Mutating a minibinder against a bacterial oxidoreductase

The starting design is a 94-residue minibinder with four helices, modelled against a bacterial aryl-alcohol dehydrogenase-like predicted oxidoreductase, where it rests mostly on loops.

Target sequence: MEYRQLGASGLQVPVLSFGTATFGGGNDFFKGWGSTQVEEAKNLIDICLNAGVNLFDTADIYSDGLAEEVLGKAISGHNRDKLLLSTKSTFTFGEGPNNQGSSRFHILKQIEGSLKRLGTDYIDIYHMHGFDGNTPVEETLRVLDDLVESGKVRYIAASNFSGWHLMKSLGISEKYGWNKYVAHQVYYSLANREYEWELMPLALDQHVGAIIWSPLAAGRLGGKYGRNKPIPSDGRVAKGSSPVPEMAIKEEVFYNTVDVLHELAEETGKNVAQVALNWLVQRPTVSSIIIGARTEAQLQENLGAVGWNLSIEQVKKLDEASIVPPIYPYWHQWQNKSLNPTPDFYGKG

Starting design: SMFDDFSDEDFRRAMRRIGRKARRVGEDSVAIFLQEVIMSYDADDVDDLYNLLRRFLAASADDDDPDVRVGRRRAERLLAFMEVQLGPGLGRSR

Folding the sequences together gives this model.
Amino acid sequence: MEYRQLGASGLQVPVLSFGTATFGGGNDFFKGWGSTQVEEAKNLIDICLNAGVNLFDTADIYSDGLAEEVLGKAISGHNRDKLLLSTKSTFTFGEGPNNQGSSRFHILKQIEGSLKRLGTDYIDIYHMHGFDGNTPVEETLRVLDDLVESGKVRYIAASNFSGWHLMKSLGISEKYGWNKYVAHQVYYSLANREYEWELMPLALDQHVGAIIWSPLAAGRLGGKYGRNKPIPSDGRVAKGSSPVPEMAIKEEVFYNTVDVLHELAEETGKNVAQVALNWLVQRPTVSSIIIGARTEAQLQENLGAVGWNLSIEQVKKLDEASIVPPIYPYWHQWQNKSLNPTPDFYGKG
Amino acid sequence: SMFDDFSDEDFRRAMRRIGRKARRVGEDSVAIFLQEVIMSYDADDVDDLYNLLRRFLAASADDDDPDVRVGRRRAERLLAFMEVQLGPGLGRSR
């Protein structure tokens, strides 16, 4: 397993990390979406650790805290010092006022709950799960700095911030000499490359590590899609669909991307999911990609995405097939490359 | 399919649970937890849910039961989210 520095921090993280959003669901509705229990979780965690995947991602809201409880029980037999735990707060937890956001009140309440459910006295990476536009950024960053000073949190990270949210936060931490966000957890894949428009240039400029969620775009890049796959026979979808030019462009680009994934899977002897994950691991700023699996077989498949590299020519094929025209102002900026240099996606060796 | 054993009553119960979760996650948005779970899952599970929600809407279109009407509205919101975010090829894995 390759390890990478998390942004400008001294922390080394595996290039694959394990997501626990499926942990702790009940046997009713969540049986299909989040039914992994302690015994199953232990088995998946053992496979991860044997492969060198020691970073586990969770959140307070996953299954109303049950995901953190299942993870905490499943790791209790392992040396805590060899594990990296990442969790999050911001979204609504519980009832009543002060039950959401990134205020001092809500952060302090949620960190204590997370520590208890995880069965540990510290979190390695603590994320703001989203930006709270109602709380002064200074209040949020000060409480996060206090948590680092107390030893309850070791590193702080943002998730799902806009570029100006993240840049403002980094600037305020710099101004007051507080701990800065070392990472940004973001949605990024061959199906959705919007991260590259502003957030990746920001991450390069400020040395922020990217932690990627949904790297297969809800499994759409997992190999089950293709132009020759059966189309659903339900006429309601066809009748209810409005022809929007942007959707037609995205659909064509998606299938062009999938066509290249199938071609490169044949060329490399890998599967489509492994090719898609391998492309993503090679992208600038990427410190780790969060893989999910409900079965041991799915996990072993995803672990096969590393230990090899697509060639530069194969990466270029995927880049050309998957590019979508950006929105304003990026399409204007990209025409002026002398003033707006693009990230180096191909390595200068 | 992980939904093969779902009765109509199981489905109504599941839709009511989604609605309660959405109210707990905040404002008027679809439940962020369910969005992230959906976005983190395997294509077969997502396609199965998409097709199941559409079958529920079709089968219940003329049902005036208050709980079923609430379930339809929530299913419509979830489908709209899935169509916007997942779009191309949704429902094709079957």
């Amino acid at each position: 397993m390759e390890y990478r520095q998390l942004g400008a921090s001294g922390l080394q993280v595996p290039v694959l990390s394990f997501g626990t959003a499926t942990f702790g669901g009940g046997n009713d509705f969540f049986k299909g979406w989040g039914s992994t229990q302690v015994e199953e979780a232990k088995n998946l965690i053992d496979i991860c650790l044997n492969a060198g995947v020691n970073l586990f991602d969770t959140a307070d809201i996953y299954s109303d805290g049950l995901a953190e409880e299942v993870l905490g029980k499943a790791i209790s037999g392992h040396n805590r010092d060899k594990l990296l735990l990442s969790t999050k707060s911001t979204f609504t937890f519980g009832e009543g006022p002060n039950n959401q956001g990134s205020s001092r009140f809500h952060i302090l309440k949620q960190i204590e709950g997370s520590l208890k459910r995880l069965g540990t006295d510290y979190i390695d990476i603590y994320h703001m799960h989203g930006f709270d536009g109602n709380t002064p950024v200074e209040e949020t960053l000060r409480v996060l700095d206090d948590l680092v000073e107390s030893g309850k949190v070791r590193y702080i990270a943002a998730s799902n911030f806009s570029g100006w949210h993240l840049m403002k936060s980094l600037g305020i931490s710099e101004k007051y000499g507080w701990n800065k966000y070392v990472a940004h957890q973001v949605y990024y894949s061959l199906a959705n490359r919007e991260y590259e428009w502003e957030l990746m240039p920001l991450a390069l400029d400020q040395h922020v590590g990217a932690i990627i969620w949904s790297p297969l775009a809800a499994g759409r890049l997992g190999g089950k899609y293709g132009r020759n796959k059966p189309i659903p026979s339900d006429g309601r979808v066809a009748k209810g669909s409005s022809p929007v030019p942007e959707m037609a462009i995205k659909e064509e680009v998606f299938y062009n991307t999938v066509d290249v994934l199938h071609e490169l899977a044949e060329e490399t002897g890998k599967n489509v999911a492994q090719v898609a994950l391998n492309w993503l691991v090679q992208r600038p700023t990427v410190s780790s990609i969060i893989i999910g699996a409900r079965t041991e077989a799915q996990l072993q498949e995803n672990l096969g995405a590393v230990g090899w590299n697509l060639s530069i020519e194969q990466v270029k094929k995927l880049d050309e097939a998957s590019i979508v025209p950006p929105i304003y102002p990026y399409w204007h900026q990209w025409q002026n490359k002398s003033l707006n240099p693009t990230p180096d996606f191909y390595g200068k060796g | 399919s992980m939904f093969d054993d779902f009765s109509d009553e199981d489905f109504r119960r599941a839709m009511r649970r989604i609605g309660r979760k959405a109210r707990r996650v905040g404002e008027d948005s679809v439940a962020i937890f369910l969005q992230e779970v959906i976005m983190s899952y395997d294509a077969d599970d997502v396609d199965d849910l998409y097709n199941l929600l559409r079958r529920f809407l079709a089968a219940s279109a003329d049902d005036d039961d208050p709980d079923v009407r609430v379930g339809r509205r929530r299913a419509e919101r979830l489908l709209a989210f899935m169509e916007v975010q997942l779009g191309p090829g949704l429902g094709r894995s079957r």

The binder's first helix leans on target F29, while binder M2, F3, I38, Y41 and L49 gather around target W33. From the second helix, E36 hydrogen bonds to target Y62 and H129, and M39 lies against target Y187 and W213. The third helix forms salt bridges from D44, D45 and R54 to target K224, R294 and D234, respectively. All structures and binding changes here are computed predictions, not measurements.

The first variant is L49S, and its predicted binding is a loss relative to the starting design. L49, in the third helix, rests against target W33. With serine there, the binder cannot be placed on the target with confidence. A small polar side chain probably covers the tryptophan ring less well than leucine does, and L49 stays.

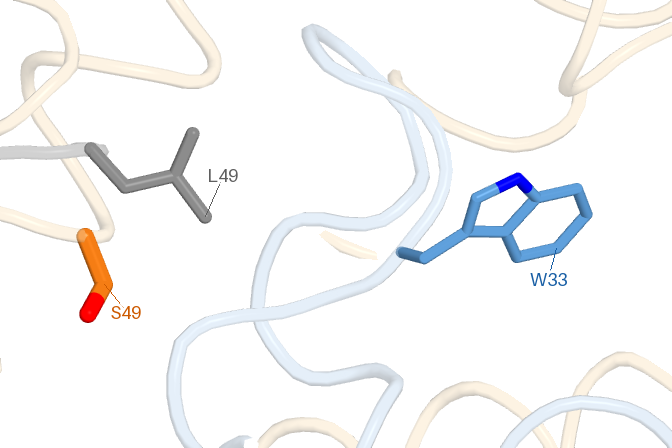
L49S beside target W33, with the old side chain in gray, the new one in orange and the target in blue. The close-ups each come from a single predicted structure, whose polar contacts are dashed; only those that persist from model to model count as bonds in the text.

Following D44N, the complex is predicted to be less stable. D44, also in the third helix, touches target K224 and pairs with its positive charge. Asparagine has nearly the same shape but is neutral, so the missing salt bridge is a likely cause, though there is no reliable structure of the variant to check. The mutation is dropped.

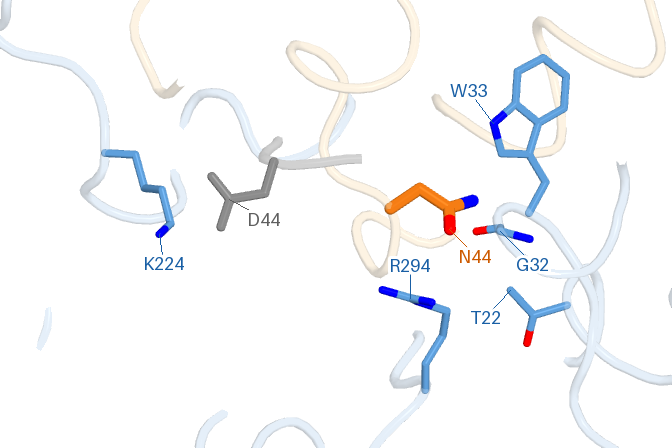
D44N laid onto the starting pose, with target residues including K224 and R294.

What M39F/A43V/D44S does to predicted binding is weaken it. In the starting design, M39 meets target Y187 and W213, A43 sits against target G219 and Y225, and D44 pairs with target K224. The variant's position is uncertain. Added bulk at 39 or 43 could be responsible, as could the lost charge at 44, and none of these mutations is kept.

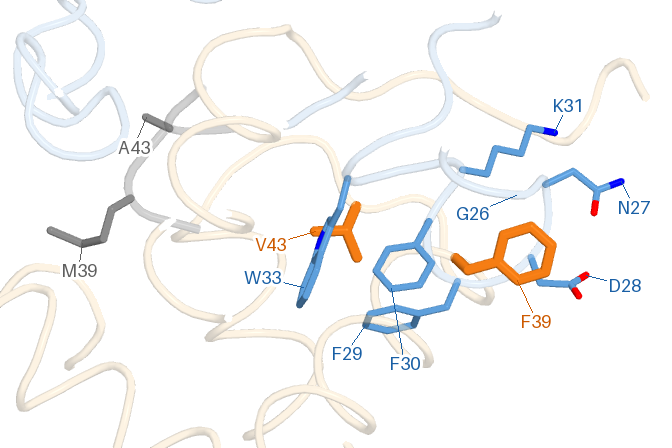
M39F and A43V laid onto the starting pose, with target residues including F29, F30 and W33.

The computed binding call for Y41R is a large gain. Y41, in the loop between the second and third helices, touches target T22 and W33 and hydrogen bonds to the backbone of target G34. Arginine still lies against W33 and bonds to that residue's backbone instead. It may fit this corner more easily than a rigid ring, but it also brings a positive charge close to target R294, so the contacts only partly explain the gain. This becomes the best design so far.

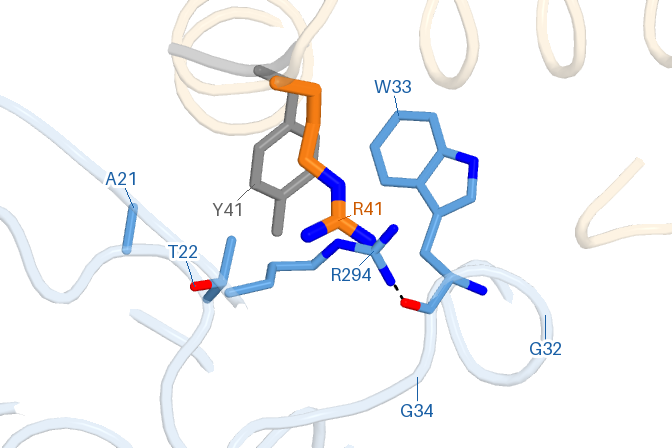
Y41R with target residues including T22, W33, G34 and R294.

If K21A/D28N/R92H is built into that design, the target is expected to find it a far looser partner. K21, in the first helix, forms a salt bridge with target D64, and R92, in the tail, rests on target I231 and P232. Binder D28 has no lasting contact. No dependable arrangement emerges for the variant. Alanine cannot keep the salt bridge, which may matter, but the three effects cannot be separated. All are discarded.

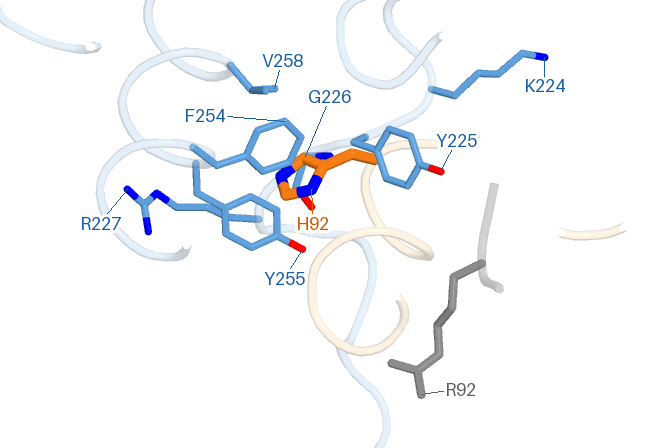
R92H laid onto the earlier pose, with target residues including K224, Y225 and F254.

For A14S, the predicted result is a large loss of binding relative to the best design so far. A14, in the first helix, only grazes target F29, yet the serine variant has no clear placement. Serine is more polar and less favorable in a helix, but so light a contact does not explain so large an effect. The mutation is set aside.

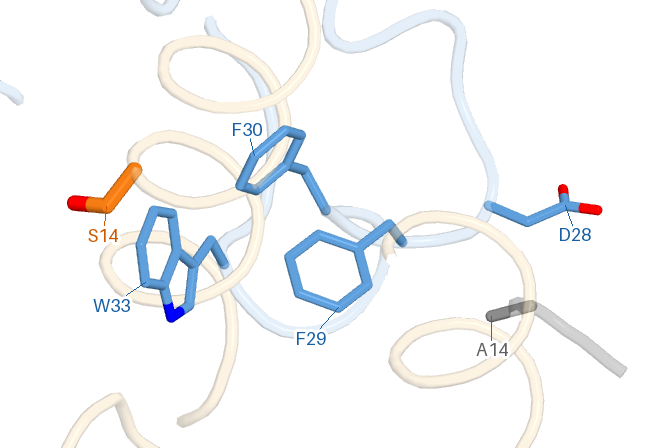
A14S laid onto the earlier pose, with target D28, F29, F30 and W33.

Following A14E/F33Y/E36Y, the modelled complex is far less stable. Beforehand, A14 brushes target F29, F33 lightly meets target N27, I61 and S63, and E36 hydrogen bonds to target Y62 and H129. The new contacts cannot be read with confidence. A bulky tyrosine may be unable to reproduce the bonds of E36, although the new charge at 14 is also a suspect. The Y41R design stands.

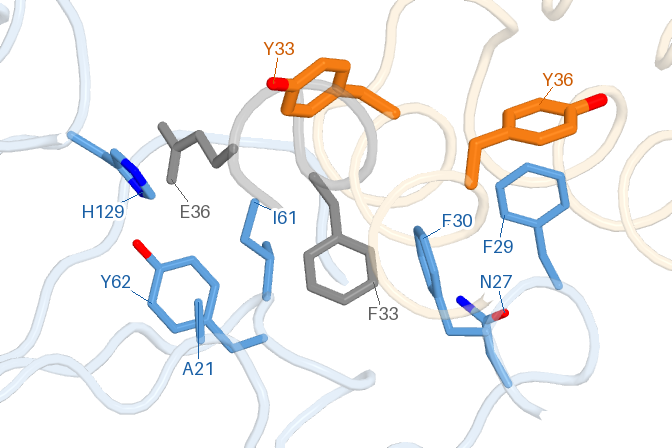
F33Y and E36Y laid onto the earlier pose, with target residues including I61, Y62 and H129.

What D28N/I38L does to predicted binding is weaken it sharply. Both positions are in the binder's second helix. Residue 28 makes no consistent target contact in either form, and leucine at 38 skims target W33 and A218 just as isoleucine does. The contacts leave this loss unexplained, and neither mutation is kept.

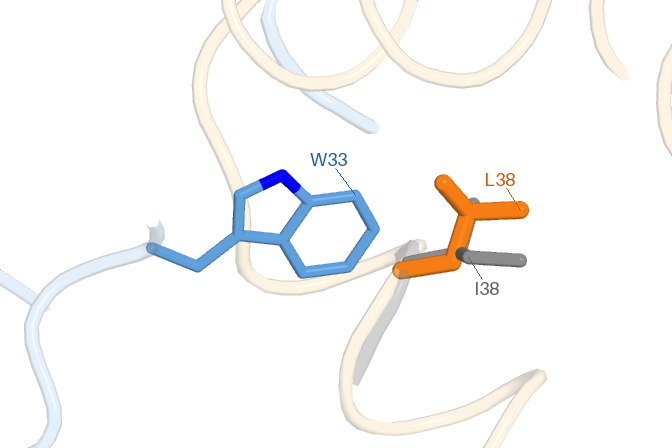
I38L beside target W33.

The computed binding call for F33Y alone is essentially no change. Where phenylalanine in the second helix makes only glancing contacts, tyrosine settles against target Y62 and S63 and hydrogen bonds to S63, including its backbone. Elsewhere, binder D42 and R92 gain hydrogen bonds, while M39 loses contact with target A218. The new bonds may only repay the cost of taking polar groups out of water. F33Y is not carried forward, but it now looks an unlikely sole cause of the loss with A14E/F33Y/E36Y.

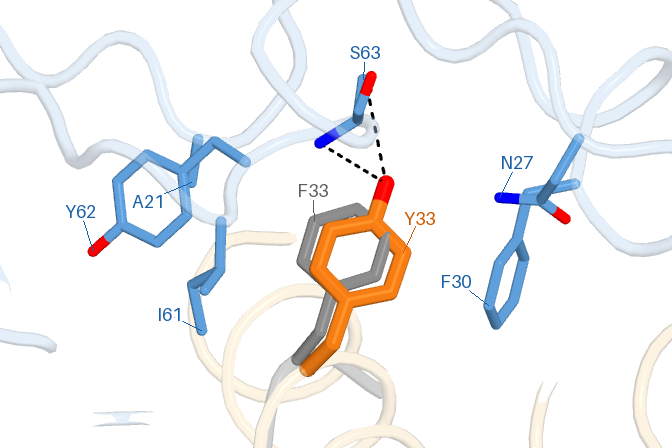
F33Y with target residues including N27, I61, Y62 and S63.

With S29F/A43V built in, the binder is predicted to be a much looser partner for the target. S29, in the second helix, sits against target T92, and A43 against target G219 and Y225. Both mutations enlarge a small side chain that already touches the target, so crowding is plausible, though the variant yields no trustworthy structure to show it. Both are dropped.

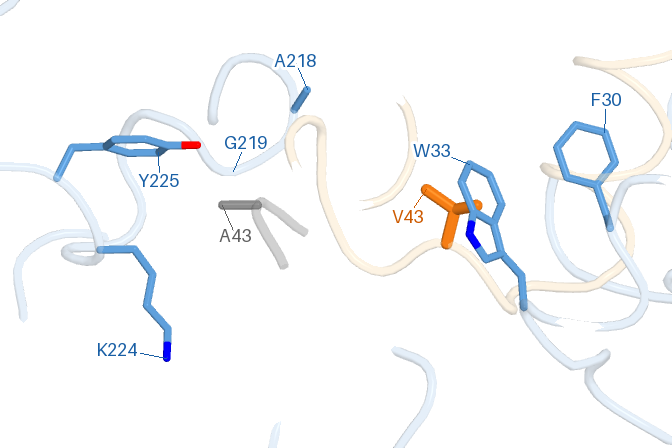
A43V laid onto the earlier pose, with target residues including A218, G219 and Y225.

For F6E/R41S, the predicted result is a gain in binding over the best design so far. F6, in the binder's opening loop, has no regular partner, whereas glutamate lies along target K31 and hydrogen bonds to its backbone. At 41, the bond to target W33 gives way to a backbone-to-backbone bond with target G219, and the positive charge beside target R294 disappears. Binder F11, A14 and M15 gain contact with target F30, while F3 and L49 leave target W33 and R17 loses its salt bridge to target D28. Relief of repulsion and the new packing may both help, but neither mutation can be credited alone. Both are carried forward.

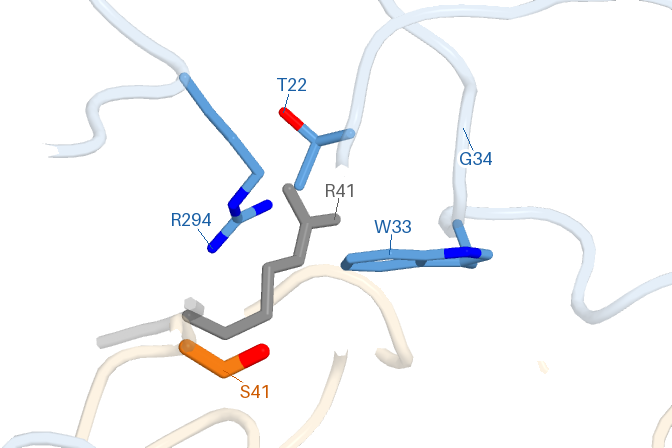
R41S with target T22, W33, G34 and R294.

Following A14S/S29A/F33M on this new background, the complex is predicted to be more stable. A14 rests on target F30, whereas serine only brushes the target loop from D28 to K31. Alanine at 29 gives up a hydrogen bond to the backbone of target T92 but stays against that residue. F33 here touches target F29, W33 and Y62, and methionine keeps only F29. Binder K21 gains a salt bridge to target D28 and V25 reaches target T92, while E6 loses target K31 and M15 loses target F30. Flexible methionine may let the helices settle differently, though no mutation is isolated. All three are kept, including A14S, which was costly alone, so its effect appears to depend on its surroundings.

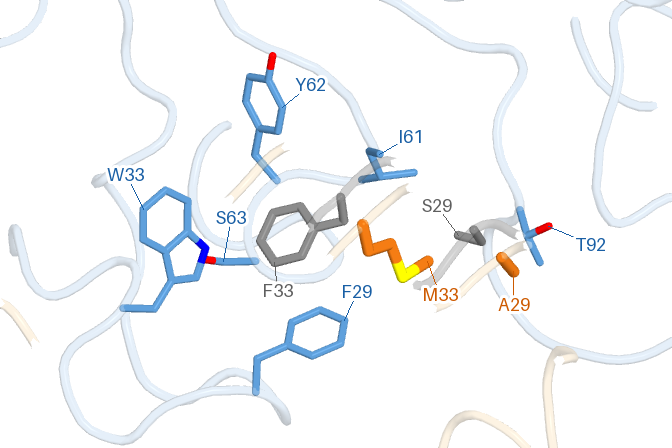
F33M and S29A with target residues including F29, W33, Y62 and T92.

What F11I/V25A/S41N does to predicted binding is weaken it greatly. In the first helix, F11 lies against target F30 and V25 against target T92, while S41 lightly touches target W33, A218 and G219. The variant cannot be positioned reliably. Trimming two hydrophobic side chains may remove useful packing, and asparagine may alter the loop at 41. None of the three is kept.

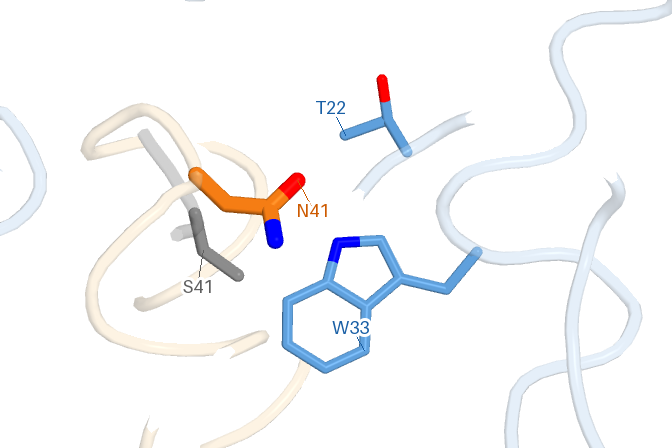
S41N with target T22 and W33.

The best design overall carries F6E/A14S/S29A/F33M/Y41S. It is predicted to bind far better than the starting design, and its interface is modelled with confidence.

Final design: SMFDDESDEDFRRSMRRIGRKARRVGEDAVAIMLQEVIMSSDADDVDDLYNLLRRFLAASADDDDPDVRVGRRRAERLLAFMEVQLGPGLGRSR

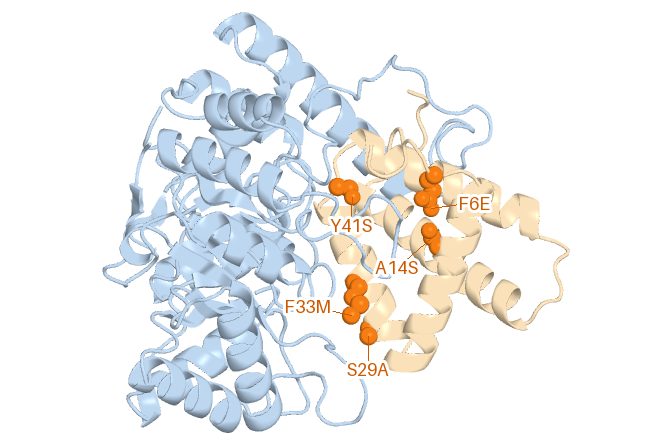
The whole final complex, with the target in pale blue, the binder in pale orange and the side chains that differ from the start as orange spheres.

The predictions favor a binder that covers the target's aromatic loop residues F29, F30 and W33 with hydrophobic side chains, here M2, F3, F11, I18, M33, L34, V37 and L49. In the second helix, the favored design keeps E36 to hydrogen bond with target Y62 and H129, and M39 to lie against target Y187 and W213. It also matches charges, with binder K21 facing target D28 and D64, D44 facing target K224, and D45 facing target R294. Near the tail, L86 and P88 hold target R220 through backbone hydrogen bonds.

Small side chains appear to suit binder positions 29 and 43, and designs with arginine or serine at 41 fare better than the tyrosine original. The clearest things to avoid are serine in place of L49 and neutralizing D44. Combined mutations also argue, less firmly, against bulk at 29, 36, 39 or 43, trimming at 11, 21 or 25, and asparagine at 28. Extra hydrogen bonds alone do not guarantee better predicted binding, and each mutation has to be judged in the design that carries it.